Side chain changes in a minibinder against FlhC

The starting design was a 93-residue minibinder, modelled with its fourth and fifth helices lying against the flagellar transcriptional regulator FlhC from Gallionella capsiferriformans. Every structure and every verdict on binding here came from computation, not experiment.

The target sequence: MAIKTVLGEAQQIKIATDLIVLGARLQVLQEETSLSRERLLKLYKEVRGESPSKGMLPYSTDWFISWQPNIHSSLFMGIYQFMIKNAGVDGVHALISAYRLYLDQVQGIEGGEVVLSITRAWFLVRFFKAGMMQLITCRECSGKFVTHTNELHNNYVCGICHPPARAGKTNAKARLLAGHAE

The starting binder: SLKEKLEELIDEISPDDAKKFKDILEDIKKIFGGPLPDGHLKALIEFLEGNKDDEKYVAQAIFILDTARNSEDKAFAADLIMYIRYLNLKKHN

Predicted complex (target, then binder):
């Protein structure tokens, strides 16, 4: 049971605000802060000017295996593990710090396109903690990439070293047809 | 050699960017404890061959390499270098 203090509540409000600014879905806010649902909805409206998106959350591990999602997920998880190992942060603070650094790497070139949302990054961390996904080392470049844990390491080469023949076209077509359905 | 080819390509970008690129790579070599693996040299060569005239792409690659240097972590630096290869693959494929 958490003891509510003014400073403790201020810290929870800051965590929630940071997540809302980064685009987190309501479930992330509810799981990562001690604020009530009512307080989170009010805060979300204050920060974003609208209510949080509704609809199905991205529970599937399969999205993270697709070519472009895998590369972004692998980059994010590498940053996340680096932050825990070297920066003295953990929990939701590691998520926020890692996601900000991930954005710094990707937004300058891709014109604001964010392949990995913070909500998907949050689910990815949970899949790692649950032992459902892991990082393995590519035997060609020594970079680390995300795989399902149950693959038994039968695919030891990452999608950067061995891209699919039509990887860019396939991902772009799927996104165009899907619109903005994230 | 791959090292010589990379140095030639670096010298073809602006003098300021070339200096940053070289200084950052020397520090990354210290993180690796020696020369960069051939796969990483090839990734940087391919990137410059495809993008040396695009100042925004060169600037982003330098920023990514600077992040790798400041991490002081070999595994993370390797991941960032391979992300640079991905940027080239995505743009040109």
């Amino acid at each position: 049971m958490a003891i509510k203090t003014v400073l403790g509540e201020a810290q929870q409000i800051k965590i929630a605000t940071d997540l809302i600014v980064l685009g987190a879905r309501l479930q992330v806010l509810q799981e990562e802060t001690s604020l009530s649902r009512e307080r989170l909805l009010k805060l979300y409206k204050e920060v974003r000017g609208e209510s949080p998106s509704k609809g199905m959350l991205p529970y599937s591990t399969d999205w993270f295996i697709s070519w472009q999602p895998n590369i972004h997920s692998s980059l994010f998880m590498g940053i996340y593990q680096f932050m825990i190992k070297n920066a003295g942060v953990d929990g939701v603070h590691a998520l926020i710090s890692a996601y900000r650094l991930y954005l710094d790497q990707v937004q300058g070139i891709e014109g604001g396109e964010v392949v990995l949302s913070i909500t998907r990054a949050w689910f990815l961390v949970r899949f790692f903690k649950a032992g459902m996904m892991q990082l393995i080392t590519c035997r060609e470049c020594s970079g680390k990439f995300v795989t399902h844990t149950n693959e038994l390491h039968n695919n030891y080469v990452c999608g950067i070293c061995h891209p699919p023949a039509r990887a860019g076209k396939t991902n772009a077509k799927a996104r165009l047809l899907a619109g903005h359905a994230e | 050699s791959l090292k010589e080819k990379l140095e030639e390509l670096i010298d073809e970008i602006s003098p300021d960017d070339a200096k940053k690129f070289k200084d950052i790579l020397e520090d990354i070599k210290k993180i690796f404890g020696g020369p960069l693996p051939d796969g990483h040299l090839k990734a940087l060569i391919e990137f410059l061959e495809g993008n040396k005239d695009d100042e925004k792409y060169v600037a982003q690659a330098i920023f990514i390499l600077d992040t790798a240097r400041n991490s002081e972590d070999k595994a993370f630096a390797a991941d960032l270098i391979m992300y640079i290869r991905y940027l080239n693959l995505k743009k040109h494929n």

Binder helix 4 ran along the target from D104 to I109, where a helix gives way to a loop. Helix 5 covered a largely nonpolar helical surface between the target's W67 and F82, and also reached target residues C141, K144 and I160. This design was the first baseline.

The first step, Y57V/Q60S in helix 4, ranked far lower. The binder's Y57 had rested on the target's I109, while Q60 had hydrogen bonded to the backbone of target Q105 and touched G108 and I109. Both smaller replacements met target E110, and serine kept the I109 contact but lost the bond to Q105. Shorter reach may have hurt, though the two effects could not be separated here.

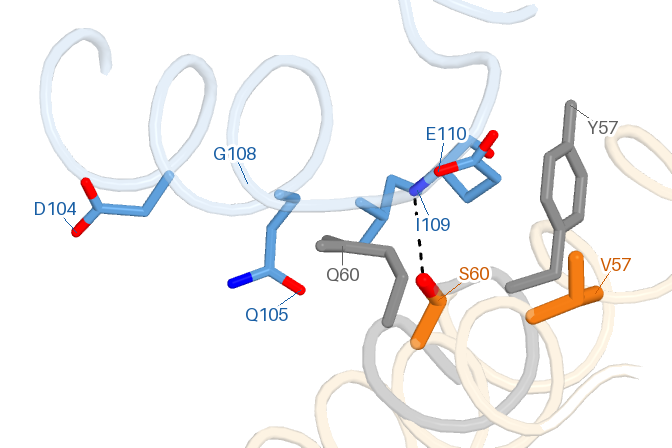
Y57V/Q60S, with old side chains in gray, new ones in orange, and target residues including Q105, I109 and E110 in blue. In every panel, a dashed line is a polar contact in that particular model; the text follows the consensus of the predictions, so the two can differ.

L80Y/K90R, in helix 5, brought a large predicted loss. Leucine had sat against target Q105, and lysine had formed a salt bridge with target E113. The model could not place this variant reliably, leaving no new contacts to interpret. Crowding by the bulky tyrosine is one possible cause.

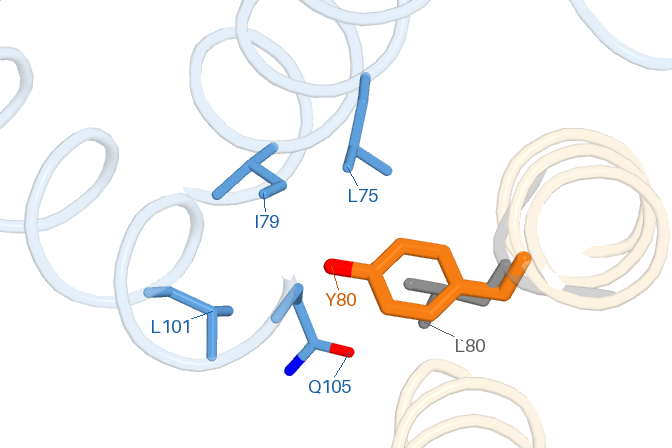
L80Y among target residues L75, I79, L101 and Q105.

K90Y left the ranking about level, and the baseline stood. Tyrosine gave up the salt bridge to target E113 and lay against Q68 and E110, while the binder's K56 picked up the target loop at G108 and I109. The salt bridge therefore seemed replaceable.

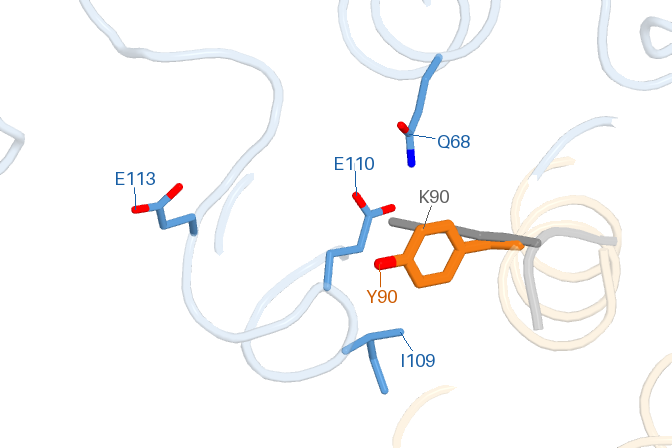
K90Y with the target's Q68, I109, E110 and E113.

Y57A/Y83F made no appreciable predicted difference and was not kept. Alanine lost the contact with target I109 and only grazed E110. In helix 5, phenylalanine retained tyrosine's nonpolar target partners, I71, L75 and V106, and added Q105. Unless the changes offset each other, neither the ring at binder position 57 nor the hydroxyl at 83 was essential.

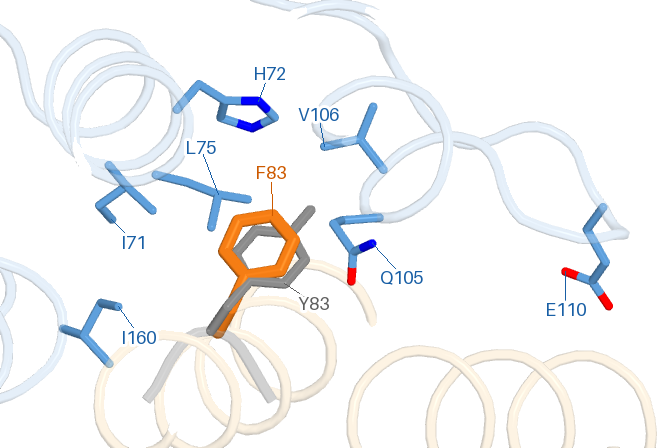
Y83F beside target residues including I71, L75, Q105 and V106.

Y57V alone was much less likely to bind, by the model. Valine still touched target I109, as tyrosine had, so the contacts offered little explanation. Since alanine had been tolerated in the previous pair, size alone seems an unlikely cause. Valine branches close to the backbone and may have suited helix 4 poorly.

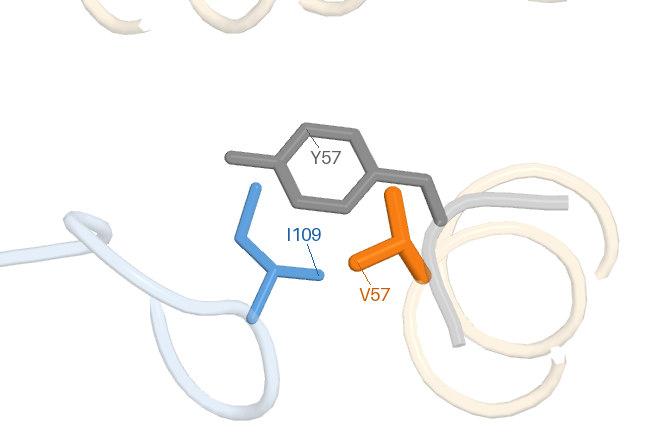
Y57V next to the target's I109.

F63K/Y86Q was predicted to impair binding severely. In helix 4, lysine kept phenylalanine's contact with target D104 and added a salt bridge to it. In helix 5, tyrosine had spanned the target's W67, Q68, I71, H72 and I160, whereas glutamine hydrogen bonded to Q68 but no longer reached W67 or H72. Losing that broad ring plausibly outweighed the new charge pair.

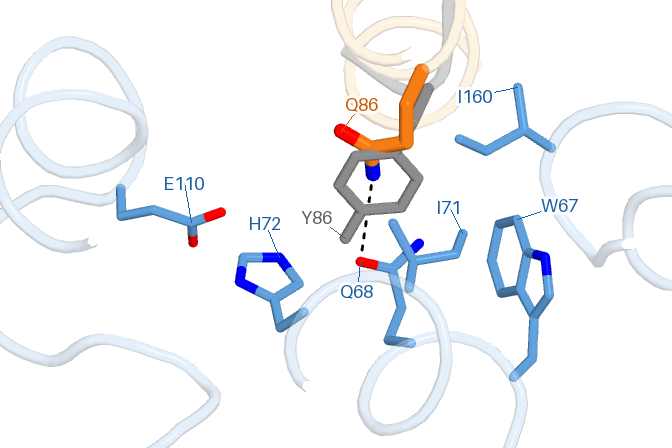
Y86Q with target residues including W67, Q68, I71, H72 and I160.

With D73F/Y86V, the design ranked far below the baseline. From the loop before helix 5, the binder's D73 had touched target F82, formed a salt bridge with K85 and hydrogen bonded to N86. No dependable pose emerged for the variant. Phenylalanine cannot make those polar links and valine covers less surface than tyrosine, so either change could have been responsible.

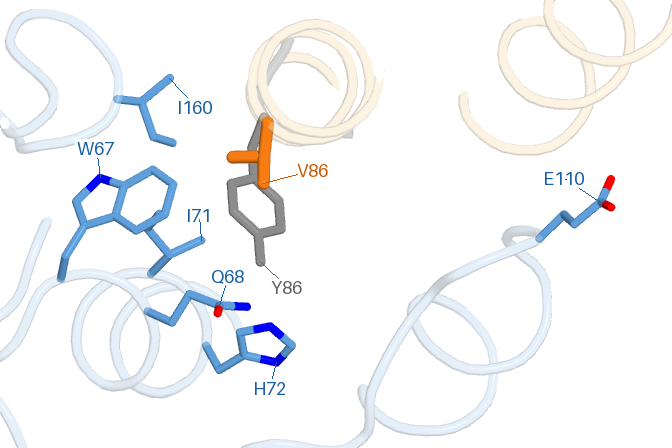
Y86V and the target surface around W67, I71, H72 and I160.

A large predicted loss also followed R85K/Y86H. Both original residues had leaned on target I160, and the variant's placement was too uncertain to read. Histidine is aromatic but smaller and more polar than tyrosine, so perhaps not just any ring would do, although R85K may have contributed.

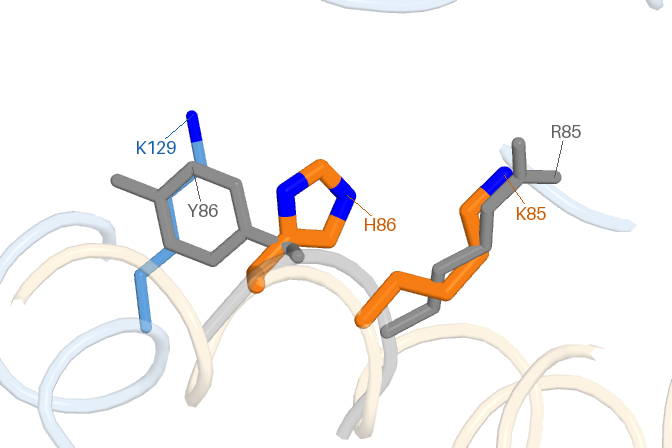
R85K/Y86H, with the old binder laid onto the new pose and target K129 drawn.

D79S, in helix 5, ranked higher and became the baseline. Serine made a hydrogen bond to the backbone of target K144, just as aspartate had. Elsewhere, binder A78 reached target S142 and binder F63 met target Q105, while binder F76 left target L101. A small neutral side chain may have kept the bond without the cost of partly burying a charge.

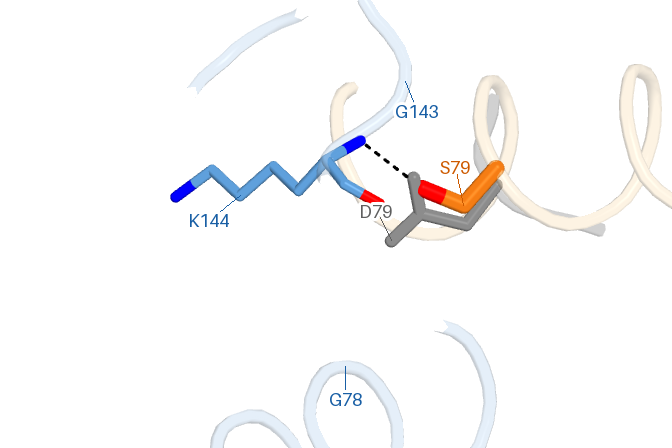
D79S near the target's G78, G143 and K144.

On top of D79S, F63K/F76L gave a predicted gain and was carried forward. Lysine lost phenylalanine's contact with target Q105 but engaged D104 through a salt bridge and a hydrogen bond to its backbone. In helix 5, leucine kept the target's I79 and F82 and let go of G78. Binder L80 and Y83 also gained target L75 and H72, respectively, suggesting a closer fit. Neither change was tested alone, but the result pointed to Y86Q as the likelier problem in F63K/Y86Q.

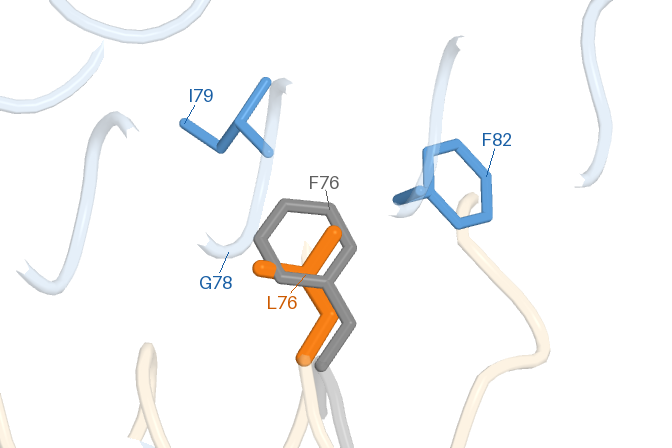
F76L with target residues G78, I79 and F82.

I64L/S79T ranked about even with the new baseline and was set aside. In helix 4, leucine settled against target Q105, which isoleucine had only brushed. Threonine preserved serine's bond to the target's K144 backbone and added contact with L75, but binder L80 lost target Q105. The gains and losses may simply have balanced.

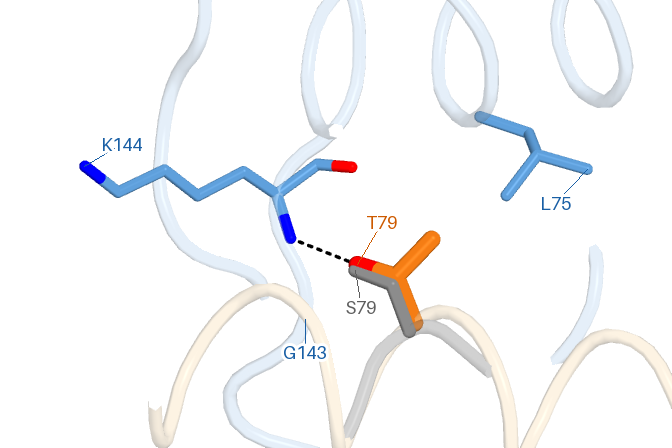
S79T beside the target's L75, G143 and K144.

R85S was predicted to leave binding much as it was, so arginine stayed. It had lain against target I160 and hydrogen bonded to its backbone, whereas serine scarcely reached that residue. Those contacts apparently mattered little, which cast suspicion on Y86H in the earlier R85K/Y86H pair.

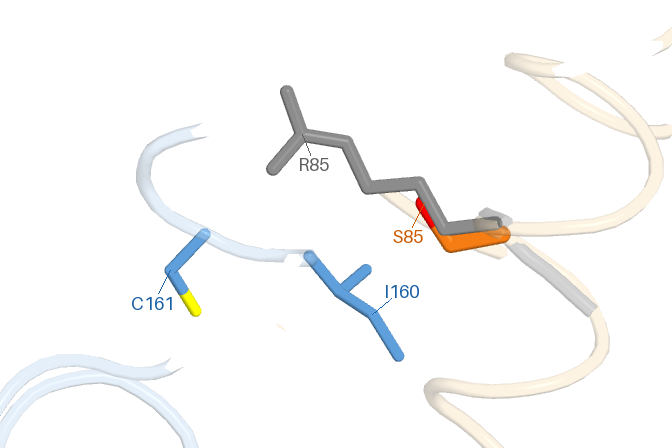
R85S alongside target I160 and C161.

I64Q/Y86K made the design far less likely to bind, by the model, and yielded no trustworthy pose. Isoleucine had been only marginally in touch with target Q105, while tyrosine had covered its broad patch and hydrogen bonded to target Q68. Replacing that ring with a flexible, charged chain was the more probable cause.

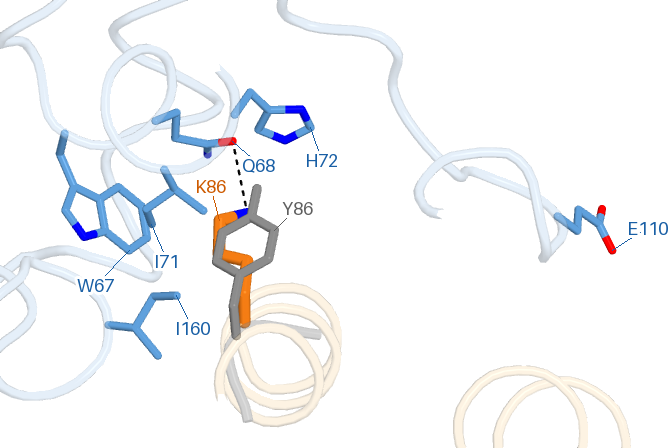
Y86K amid target residues including W67, Q68, I71 and H72.

Y83F/L89M, both in helix 5, ranked slightly higher and was kept. Phenylalanine held on to the target's I71, H72, L75 and V106 and added Q105. Methionine retained leucine's contact with target P163 and extended to W67, where its flexible, sulfur-containing chain could suit the aromatic ring. Binder K90 gained a hydrogen bond to target Q68, while binder K63 lost its bond to the backbone of target D104. The small predicted gain belonged to the pair.

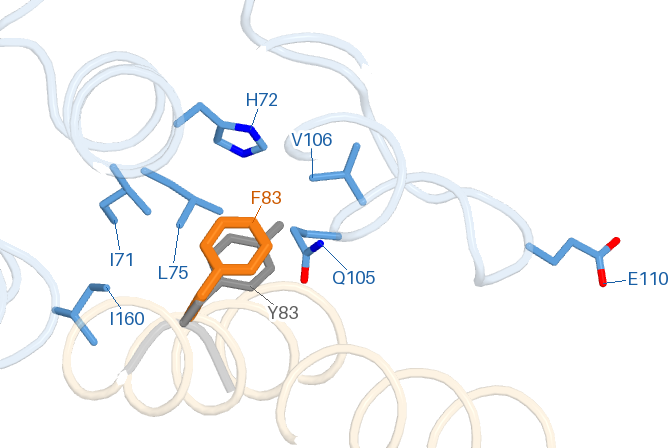
Y83F with target residues including I71, H72, L75, Q105 and V106.

The best design overall carried F63K/F76L/D79S/Y83F/L89M. It ranked far higher than the start, with a confidently predicted interface.

Its sequence: SLKEKLEELIDEISPDDAKKFKDILEDIKKIFGGPLPDGHLKALIEFLEGNKDDEKYVAQAIKILDTARNSEDKALAASLIMFIRYLNMKKHN

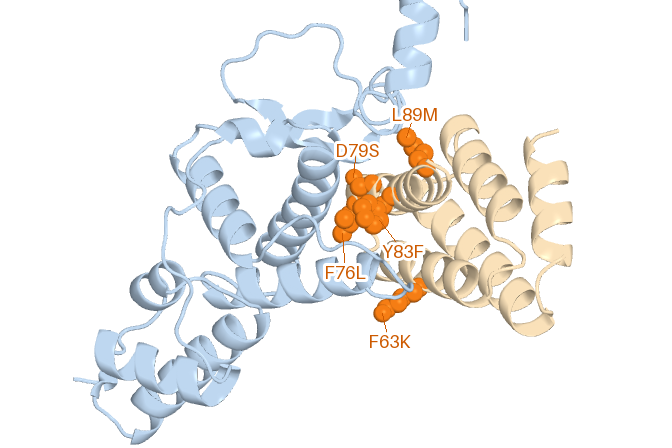
The whole final complex, with the target in pale blue, the binder in pale orange and side chains that differ from the start as orange spheres.

Against FlhC, the predictions favor a mostly nonpolar face on binder helix 5. That means tyrosine at 86 across the target's W67, Q68, I71, H72 and I160, an aromatic ring at 83 against target I71, L75 and V106, and hydrophobic side chains such as leucine at 76 and methionine at 89. Around this face, they favor a small hydroxyl side chain at 79 for the target's K144 backbone, with lysine at 63 opposite target D104 and glutamine retained at 60 to reach the nearby target backbone.

Binder positions 85 and 90 appeared more forgiving. The predictions argue against valine at 57 and, less certainly, tyrosine at 80. They also discourage replacing the binder's Y86: although it was never changed alone, every variant without it ranked far lower.